The starting design was a 70-residue minibinder that lay with its fourth strand paired against a strand of its target, an SCP domain-containing protein from Legionella. All structures and binding effects described here are model predictions, and experiments might tell a different story.

Target sequence: MELKKIKAVITVVALMLSLFQSSYAETSPRKTISDTAIQNAILVHINEYRKQHGLPPLAMDNRIIKEAKNHSIDMANHTMSFGHKYFKRRIDRLHDQIKNSGAAAENVAYNYKDAQDVVKNWVRSPGHRRNIEGNYNLTGIGIARDSKGKIYFTQIFLKTGNSGYTARRPAFNLFNKSIFRRSV

Starting design: MKFEIKSFGPMNEAQKELAYKKKRELLEEYGDEAEEITIEADDDGNMDARIKFSSDDDDDEDFELELPLN

A model of the two together, with the target as the first chain:
């Protein structure tokens, strides 16, 4: 076997291994659901719930999404504690950007699997459910993943314009299921 | 400014401690600007805040912020 033939075989084998590694890496779809897809799915579940309860749908607003996403990032990076700290500052910025805006609310959550899971648990919590049923017309949902891949969720609700309808207050019991899962 | 704690039933000592902790936090963040702050507690220990603001402009409506506390 001449040296030229040996080099050609080594080059072909290296190319085949490179193509195999590239193809093999593409068959690992553990992160197939994008953050945007999860955020949109949360809105779908929220608006299904609102429709079932005779409430008008919420509209997604990019300015509210940005505030919700930034808060989820801050919680996921541990630059802010899990919760509602500085909610007034988030709302003040939204009031400056969105004319005739007023009433607002916020739901946060940690370590739920997907959109259905977080919405189900928010609905089972009287305070979070009250916000979902609230007299709002705009919303934004933002998520972020921590260093362990666990998801932080923030949803902000906002009222714009002069609407007179009053949100209903549900009387459901709350279930706390797991020490690894939180909503506030 | 007014601050009120409303409970559906009697609170135990742990619930009272949590309510007072949340009161201090709400006053620190909202106390300078809010007209009224209410903590509502149910008999299961769920607590929620409503923070009311007045508009200085007669054409603008008062508004509320709403937050689950636990």
């Amino acid at each position: 076997m001449e040296l030229k033939k040996i080099k050609a075989v080594i080059t072909v084998v290296a190319l085949m291994l490179s193509l195999f590694q590239s193809s093999y890496a593409e068959t690992s779809p553990r992160k197939t659901i994008s953050d945007t897809a999860i955020q949109n799915a949360i809105l779908v579940h929220i608006n299904e719930y609102r429709k079932q309860h005779g409430l008008p749908p919420l509209a997604m607003d990019n300015r509210i999404i940005k505030e919700a996403k930034n808060h989820s990032i801050d919680m996921a990076n541990h630059t802010m504690s899990f919760g509602h700290k500085y909610f007034k500052r988030r709302i003040d910025r939204l009031h400056d950007q969105i004319k005739n805006s007023g009433a607002a609310a916020e739901n946060v959550a940690y370590n739920y699997k997907d959109a259905q899971d977080v919405v189900k648990n928010w609905v089972r919590s009287p305070g979070h459910r009250r916000n979902i049923e609230g007299n709002y017309n705009l919303t934004g949902i933002g998520i972020a993943r921590d260093s362990k891949g666990k998801i932080y969720f923030t949803q902000i609700f906002l009222k714009t314009g002069n609407s007179g309808y009053t949100a209903r207050r549900p009387a459901f019991n709350l279930f706390n299921k797991s020490i690894f899962r939180r909503s506030v | 400014m007014k601050f009120e704690i409303k409970s559906f039933g009697p609170m135990n000592e742990a619930q009272k401690e949590l309510a007072y902790k949340k009161k201090r936090e709400l006053l620190e963040e909202y106390g300078d600007e809010a007209e009224e702050i209410t903590i509502e507690a149910d008999d299961d220990g769920n607590m929620d805040a409503r923070i009311k603001f007045s508009s200085d402009d007669d054409d603008d409506e008062d508004f509320e912020l709403e937050l689950p506390l636990n």

Below, residues numbered up to 70 are the binder's, and those with higher numbers are the target's. Binder Glu64 and Glu66 made backbone hydrogen bonds with target Ala104 and Glu106. Along the same strand, Phe63, Leu65 and Leu67 covered a surface that included His84, Phe87, Ile91 and His95, while Pro68 hydrogen-bonded to His84 through its backbone and rested against Gly127 and His128.

From the binder's first helix, Glu29 hydrogen-bonded to the target backbone from Tyr86 to Lys88. Tyr30 and Phe53 flanked Lys88, which formed a salt bridge with Glu33. Elsewhere, Glu40, Asp48 and Glu66 paired with target Arg130. Each candidate was made from, and compared with, the best design so far, called the parent.

The first candidate was Glu61Phe, and the short version was that binding was likely much worse. Glu61, in a binder loop, had only grazed target Asn162, and the phenylalanine found no lasting partner. The binder shifted, and although Leu65 reached Lys88, Glu29 lost its bond to the Phe87 backbone and Phe63 left Ala103. So slight an original contact does not explain the loss, but the loop may tolerate an exposed hydrophobic ring poorly.

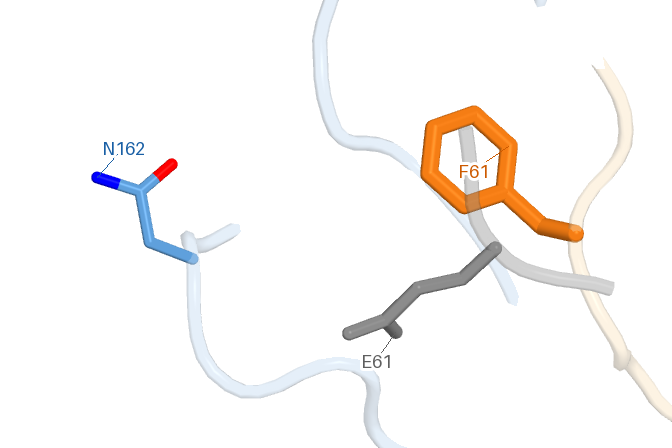
Glu61Phe near target Asn162, with the old side chain in gray, the new one in orange and target residues in blue. The close-ups each come from a single predicted structure, whose polar contacts are dashed; some don't hold up in repeat predictions, and the text doesn't count them.

Introduced into the starting design, Phe63Ala was a predicted setback for binding. The ring had lain against target His95, Gly102 and Ala103, whereas alanine hardly reached Gly102, and the binder moved. Glycine and alanine leave a target surface open, and a methyl group was probably too small to cover it.

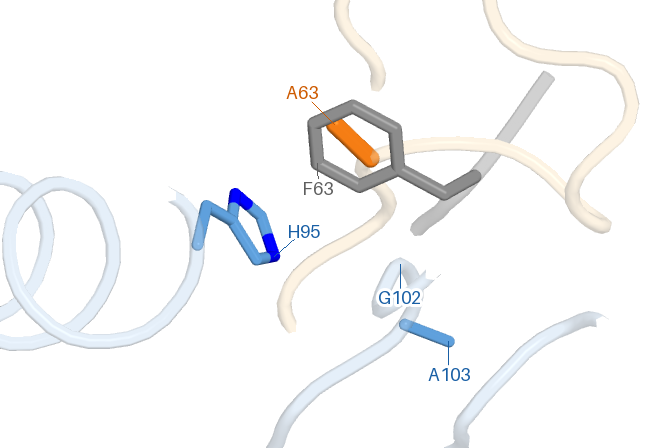
Phe63Ala beside target His95, Gly102 and Ala103.

Following Leu67Ile, the modelled complex was much more stable. Leucine had touched target His84, Phe87 and Glu106, and isoleucine kept the first two. Meanwhile Glu29 gained contact with Lys85 and Leu65 with Lys88, while Phe63 lost Ala103. Isoleucine branches at its beta carbon, which favors strand geometry, so it may have steadied the pairing strand while remaining large enough to fill the site. This candidate became the parent.

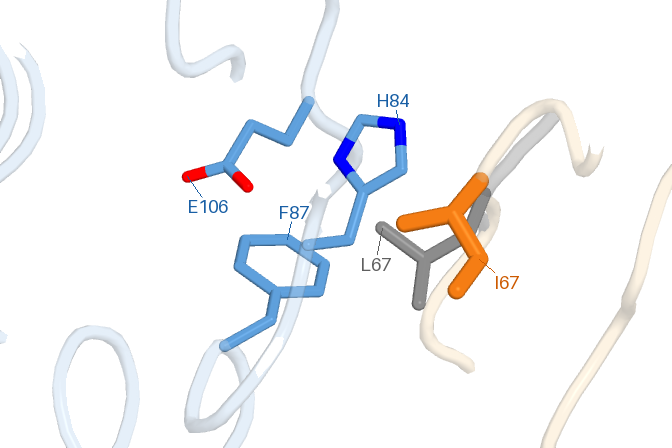
Leu67Ile among target His84, Phe87 and Glu106.

The predicted affinity conferred by Glu61Leu/Asp62Glu/Glu66Gln trailed far behind the parent's. No reliable binding arrangement emerged, so the new contacts could not be read. In the parent, Glu61 had brushed target Tyr165, Asp62 had no regular partner, and Glu66 paired through its backbone with Ala104 and Glu106. Glutamine could in principle make those same bonds, which casts some suspicion on the loop mutations, but none of the three was tested alone.

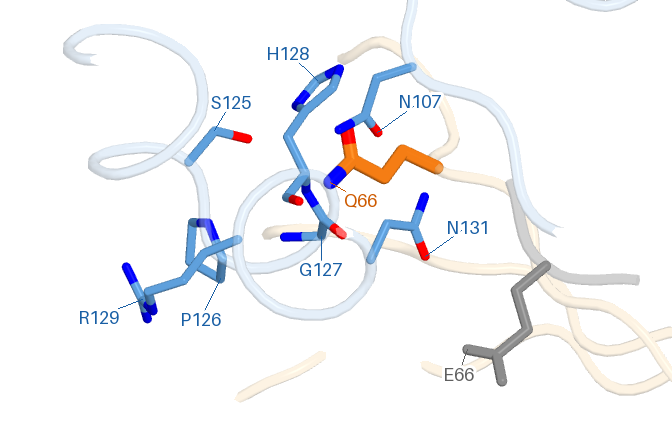
Glu66Gln laid onto the parent's pose, near target Asn107, Asn131 and the stretch from Ser125 to Arg129.

In this binder, Glu61Val/Leu65Ile/Asn70His sharply reduced predicted binding. Leu65 had reached target Phe87, Lys88, Ile91 and Ala104, but isoleucine retained only Phe87 and Ala104. Val61 had no steady partner. His70 touched Phe82 and Val108 and hydrogen-bonded to His84, where asparagine had merely skimmed His128. The binder shifted, losing the Glu29 bond to Phe87 and a contact between Asn46 and Pro126. Poorer coverage at position 65 may have contributed, and the new contacts at the binder's tail did not rescue the combination.

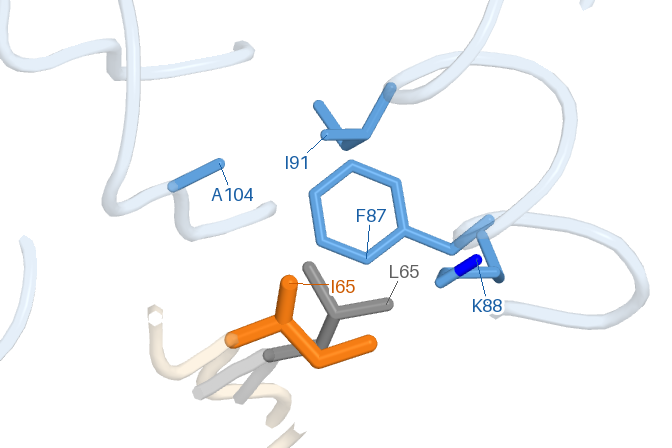
Leu65Ile facing target Phe87, Lys88, Ile91 and Ala104.

For Glu33Met/Glu61Pro/Leu65Phe, the forecast was much worse binding. The binder could not be placed with any certainty. Methionine removed the charge that had paired with target Lys88, though also a possible repulsion from Asp92. Proline restricted the loop backbone, and phenylalanine brought a rigid ring to the site leucine had occupied beside Phe87 and Ile91. Any of these could have been responsible.

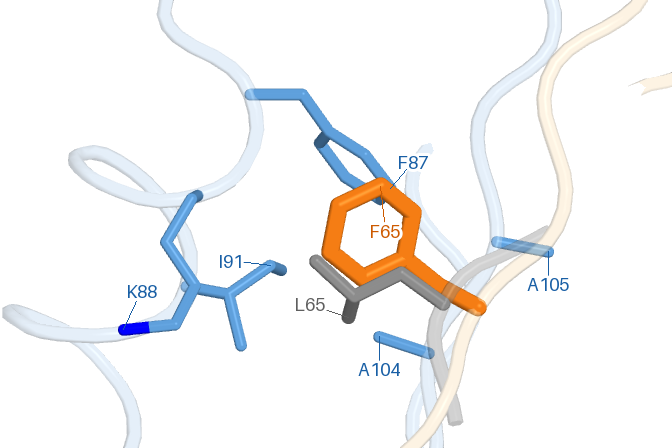
Leu65Phe laid onto the parent's pose, with target Phe87, Lys88, Ile91, Ala104 and Ala105.

Introduced together, Arg50Gln/Phe63Asp/Glu64Val were a major setback for computed binding. Gln50 removed a positive charge near target Arg169, but Val64 gave up a salt bridge to that same arginine, while keeping the backbone bond to Ala104. Asp63 made only glancing contact with His95, Gly102 and Ala103. Given the alanine result, losing the ring plausibly accounted for part of the drop.

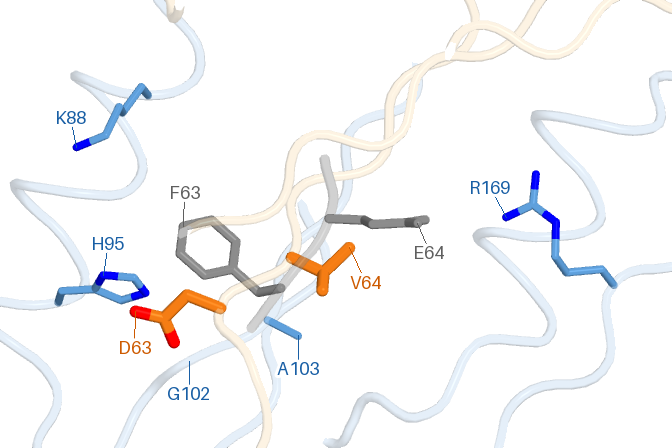
Phe63Asp and Glu64Val with target Lys88, His95, Gly102, Ala103 and Arg169.

After Ile67Val, the complex was predicted to be far less stable. Valine still touched target His84 and Phe87, but the binder shifted. Valine shares isoleucine's beta branch and is one carbon smaller, so strand preference alone could not explain isoleucine's advantage. The site appeared to need both the branching and the extra reach.

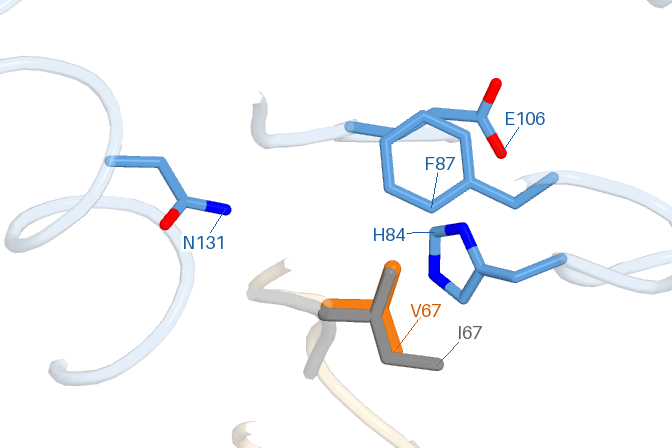
Ile67Val with target His84, Phe87, Glu106 and Asn131.

With Tyr30Gln, expected affinity fell well below the parent's. The tyrosine on the binder's first helix had leaned against target Lys88. Glutamine instead hydrogen-bonded to the His84 backbone, and the binder adopted a different pose. An aromatic ring offers a broad face to a lysine's hydrocarbon chain, and that support may have helped set the original orientation.

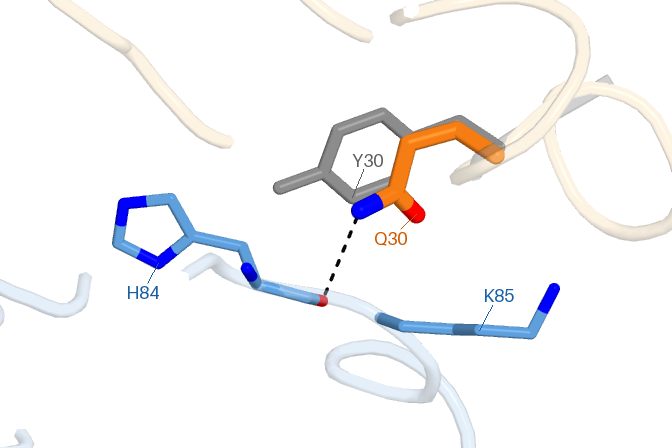
Tyr30Gln near target His84 and Lys85, with the parent laid onto the new pose.

Glu29Arg greatly weakened predicted binding. Glutamate had touched target Lys85 and hydrogen-bonded to the backbone of Tyr86 and Phe87, whereas the arginine candidate yielded no dependable complex. A carboxylate can accept hydrogen bonds from backbone amides. Arginine's side chain cannot, and it would also bring positive charge close to Lys85 and Lys88, so the reversal probably hurt in both ways.

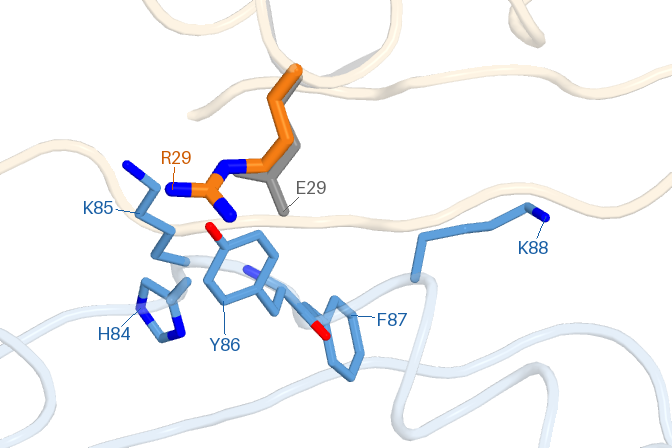
Glu29Arg laid onto the parent's pose, beside the target stretch from His84 to Lys88.

In short, Phe63Leu likely meant worse binding. Leucine contacted target Lys88 and Ile91 in place of His95 and Gly102, and Glu29 lost its bond to Phe87. Like-charge pairings between Glu33 and Asp92 and between Arg50 and Arg169 also disappeared, without offsetting the loss. Together with the alanine and aspartate candidates, this suggested that position 63 needed a flat ring reaching His95, and that hydrophobicity alone was not enough.

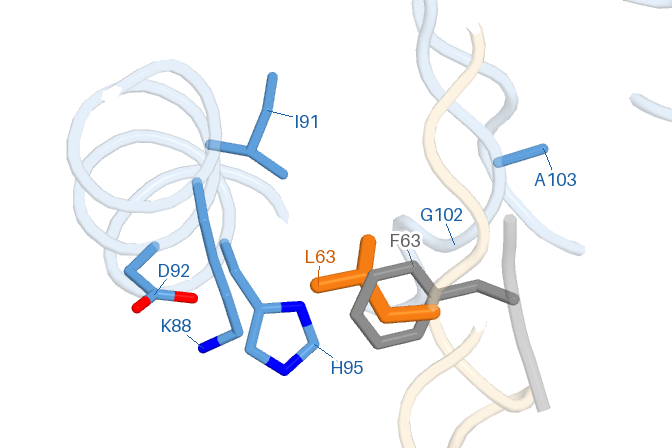
Phe63Leu with target Lys88, Ile91, Asp92, His95, Gly102 and Ala103.

Placed in the parent, Glu64Arg/Leu65Met/Glu66Asp dealt predicted binding a heavy setback. The backbone bonds to target Ala104 and Glu106 survived, but Arg64 lost the salt bridge to Arg169. Met65 kept Phe87, Lys88 and Ile91 while missing Ala104, and Glu29 again let go of Phe87. Aspartate also tends to suit strands poorly. The blame could not be divided, but intact backbone pairing was evidently not sufficient.

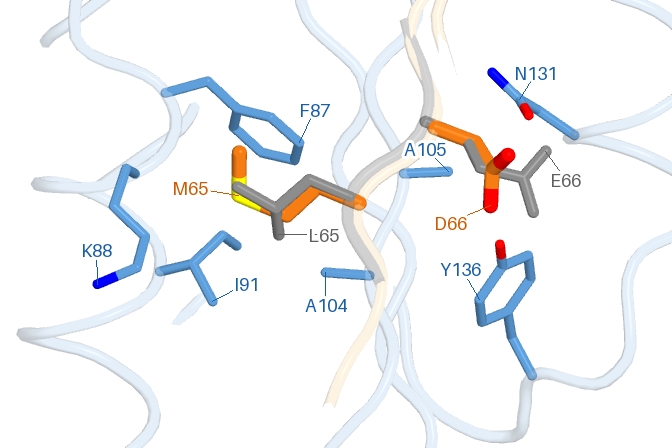
Glu66Asp and Leu65Met with target Phe87, Lys88, Ile91, Ala104, Asn131 and Tyr136, the parent laid onto the new pose.

Following Lys22Phe/Asp56Asn/Glu66Arg, the modelled complex was more stable. Positions 22 and 56 had no sustained target contact before or after. Arg66 kept the backbone bonds to Ala104 and Glu106 and added contact with Asn131, despite bringing its charge near Arg130. The binder shifted, Glu29 lost its bond to Phe87, and Arg50 no longer sat close to Arg169. The long arginine may have helped by reaching Asn131, but the other mutations could have acted through the binder's fold, so the gain belonged to the set. All three were carried forward in the new parent.

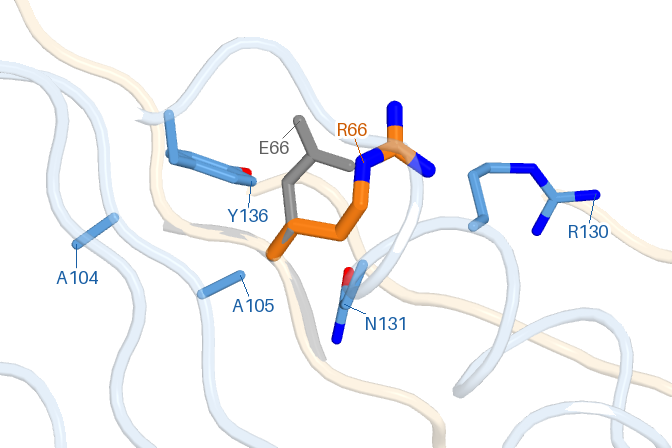
Glu66Arg with target Ala104, Ala105, Arg130, Asn131 and Tyr136, the previous parent laid onto the new pose.

The computed affinity conferred by Asp62Met fell far short of the new parent's. Asp62 had made no steady contact with the target, yet without it the binder found no convincing placement. Contacts do not explain this. As at position 61, an acidic residue may have helped the loop leading into the pairing strand keep a suitable shape.

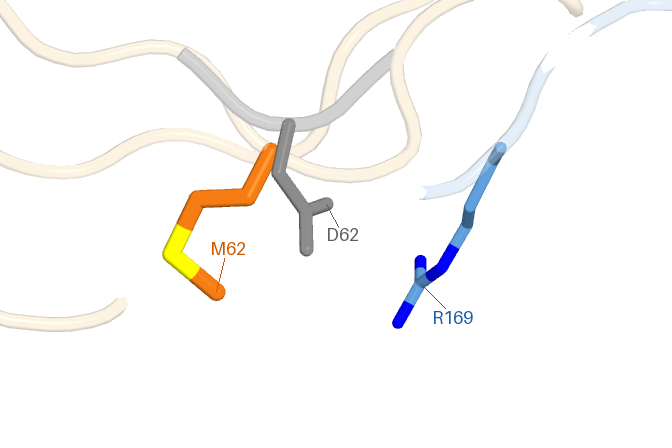
Asp62Met laid onto the parent's pose, near target Arg169.

In this binder, Asp48Glu/Lys52Arg/Phe63Tyr left predicted binding about the same. Glu48 preserved the salt bridge with target Arg130 and also lay against it, while Arg52 reached Tyr165, where lysine had had no partner. Tyr63 kept the ring's contacts with His95 and Gly102 and hydrogen-bonded to Lys88, which phenylalanine had simply touched. The pose shifted, and these conservative mutations brought no net gain, so the parent was retained.

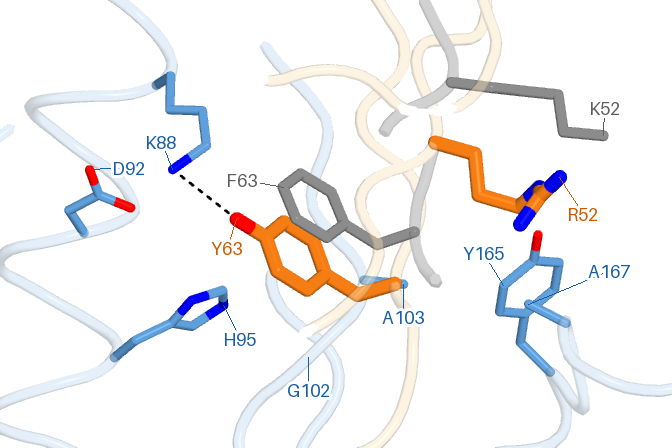
Phe63Tyr and Lys52Arg with target Lys88, Asp92, His95, Gly102 and Tyr165.

The prediction for Phe53Leu/Ile67Asp/Pro68Asn was much worse binding. No trustworthy pose was found. The mutations removed a ring beside target Lys88, put a charge where isoleucine had met His84 and Phe87, and replaced the rigid proline against Gly127 and His128. Since even valine had been costly at position 67, aspartate was a likely contributor, although it was not isolated.

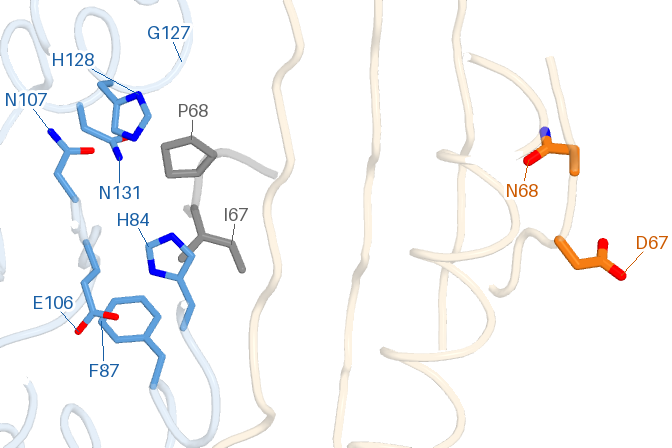
Pro68Asn and Ile67Asp laid onto the parent's pose, with target His84, Phe87, Glu106, Gly127 and His128.

The best design overall carried Lys22Phe/Asp56Asn/Glu66Arg/Leu67Ile. It was predicted to bind far better than the starting design, and its interface was modelled with confidence.

Final design: MKFEIKSFGPMNEAQKELAYKFKRELLEEYGDEAEEITIEADDDGNMDARIKFSSNDDDDEDFELRIPLN

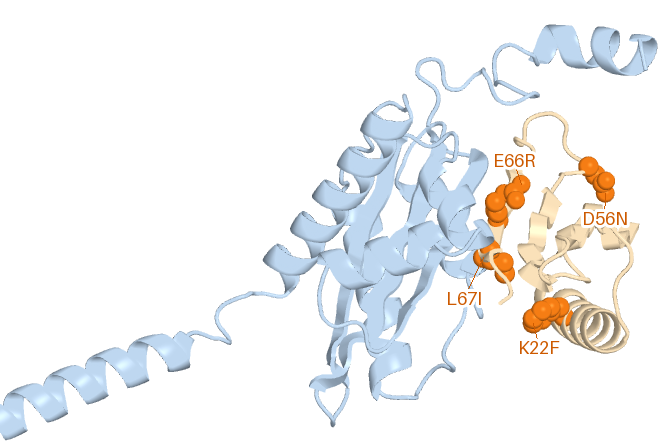
The whole final complex, with the target in pale blue, the binder in pale orange and the side chains that differ from the start as orange spheres.

Against this target, the predictions favored a binder strand pairing with Ala104 and Glu106 through positions 64 and 66, with closely fitted side chains alongside. Position 67 did best with isoleucine against His84 and Phe87, ahead of both leucine and valine. Position 63 favored an aromatic ring over His95 and Gly102, with tyrosine tolerated in combination. Leu65, Glu64 and Pro68 seemed worth keeping, though they were replaced only alongside other mutations. Arginine at 66 was favored as part of a set.

Beyond the strand, the predictions favored Glu29 at the target backbone around Tyr86 and Tyr30 against Lys88. The final model also retained Phe53 and Glu33 at Lys88 and Asp48 at Arg130. The changes to avoid were a positive charge at 29, loss of the ring at 30 or 63, a smaller side chain at 67, and hydrophobic replacements for the acidic loop residues at 61 and 62, even though those two scarcely met the target.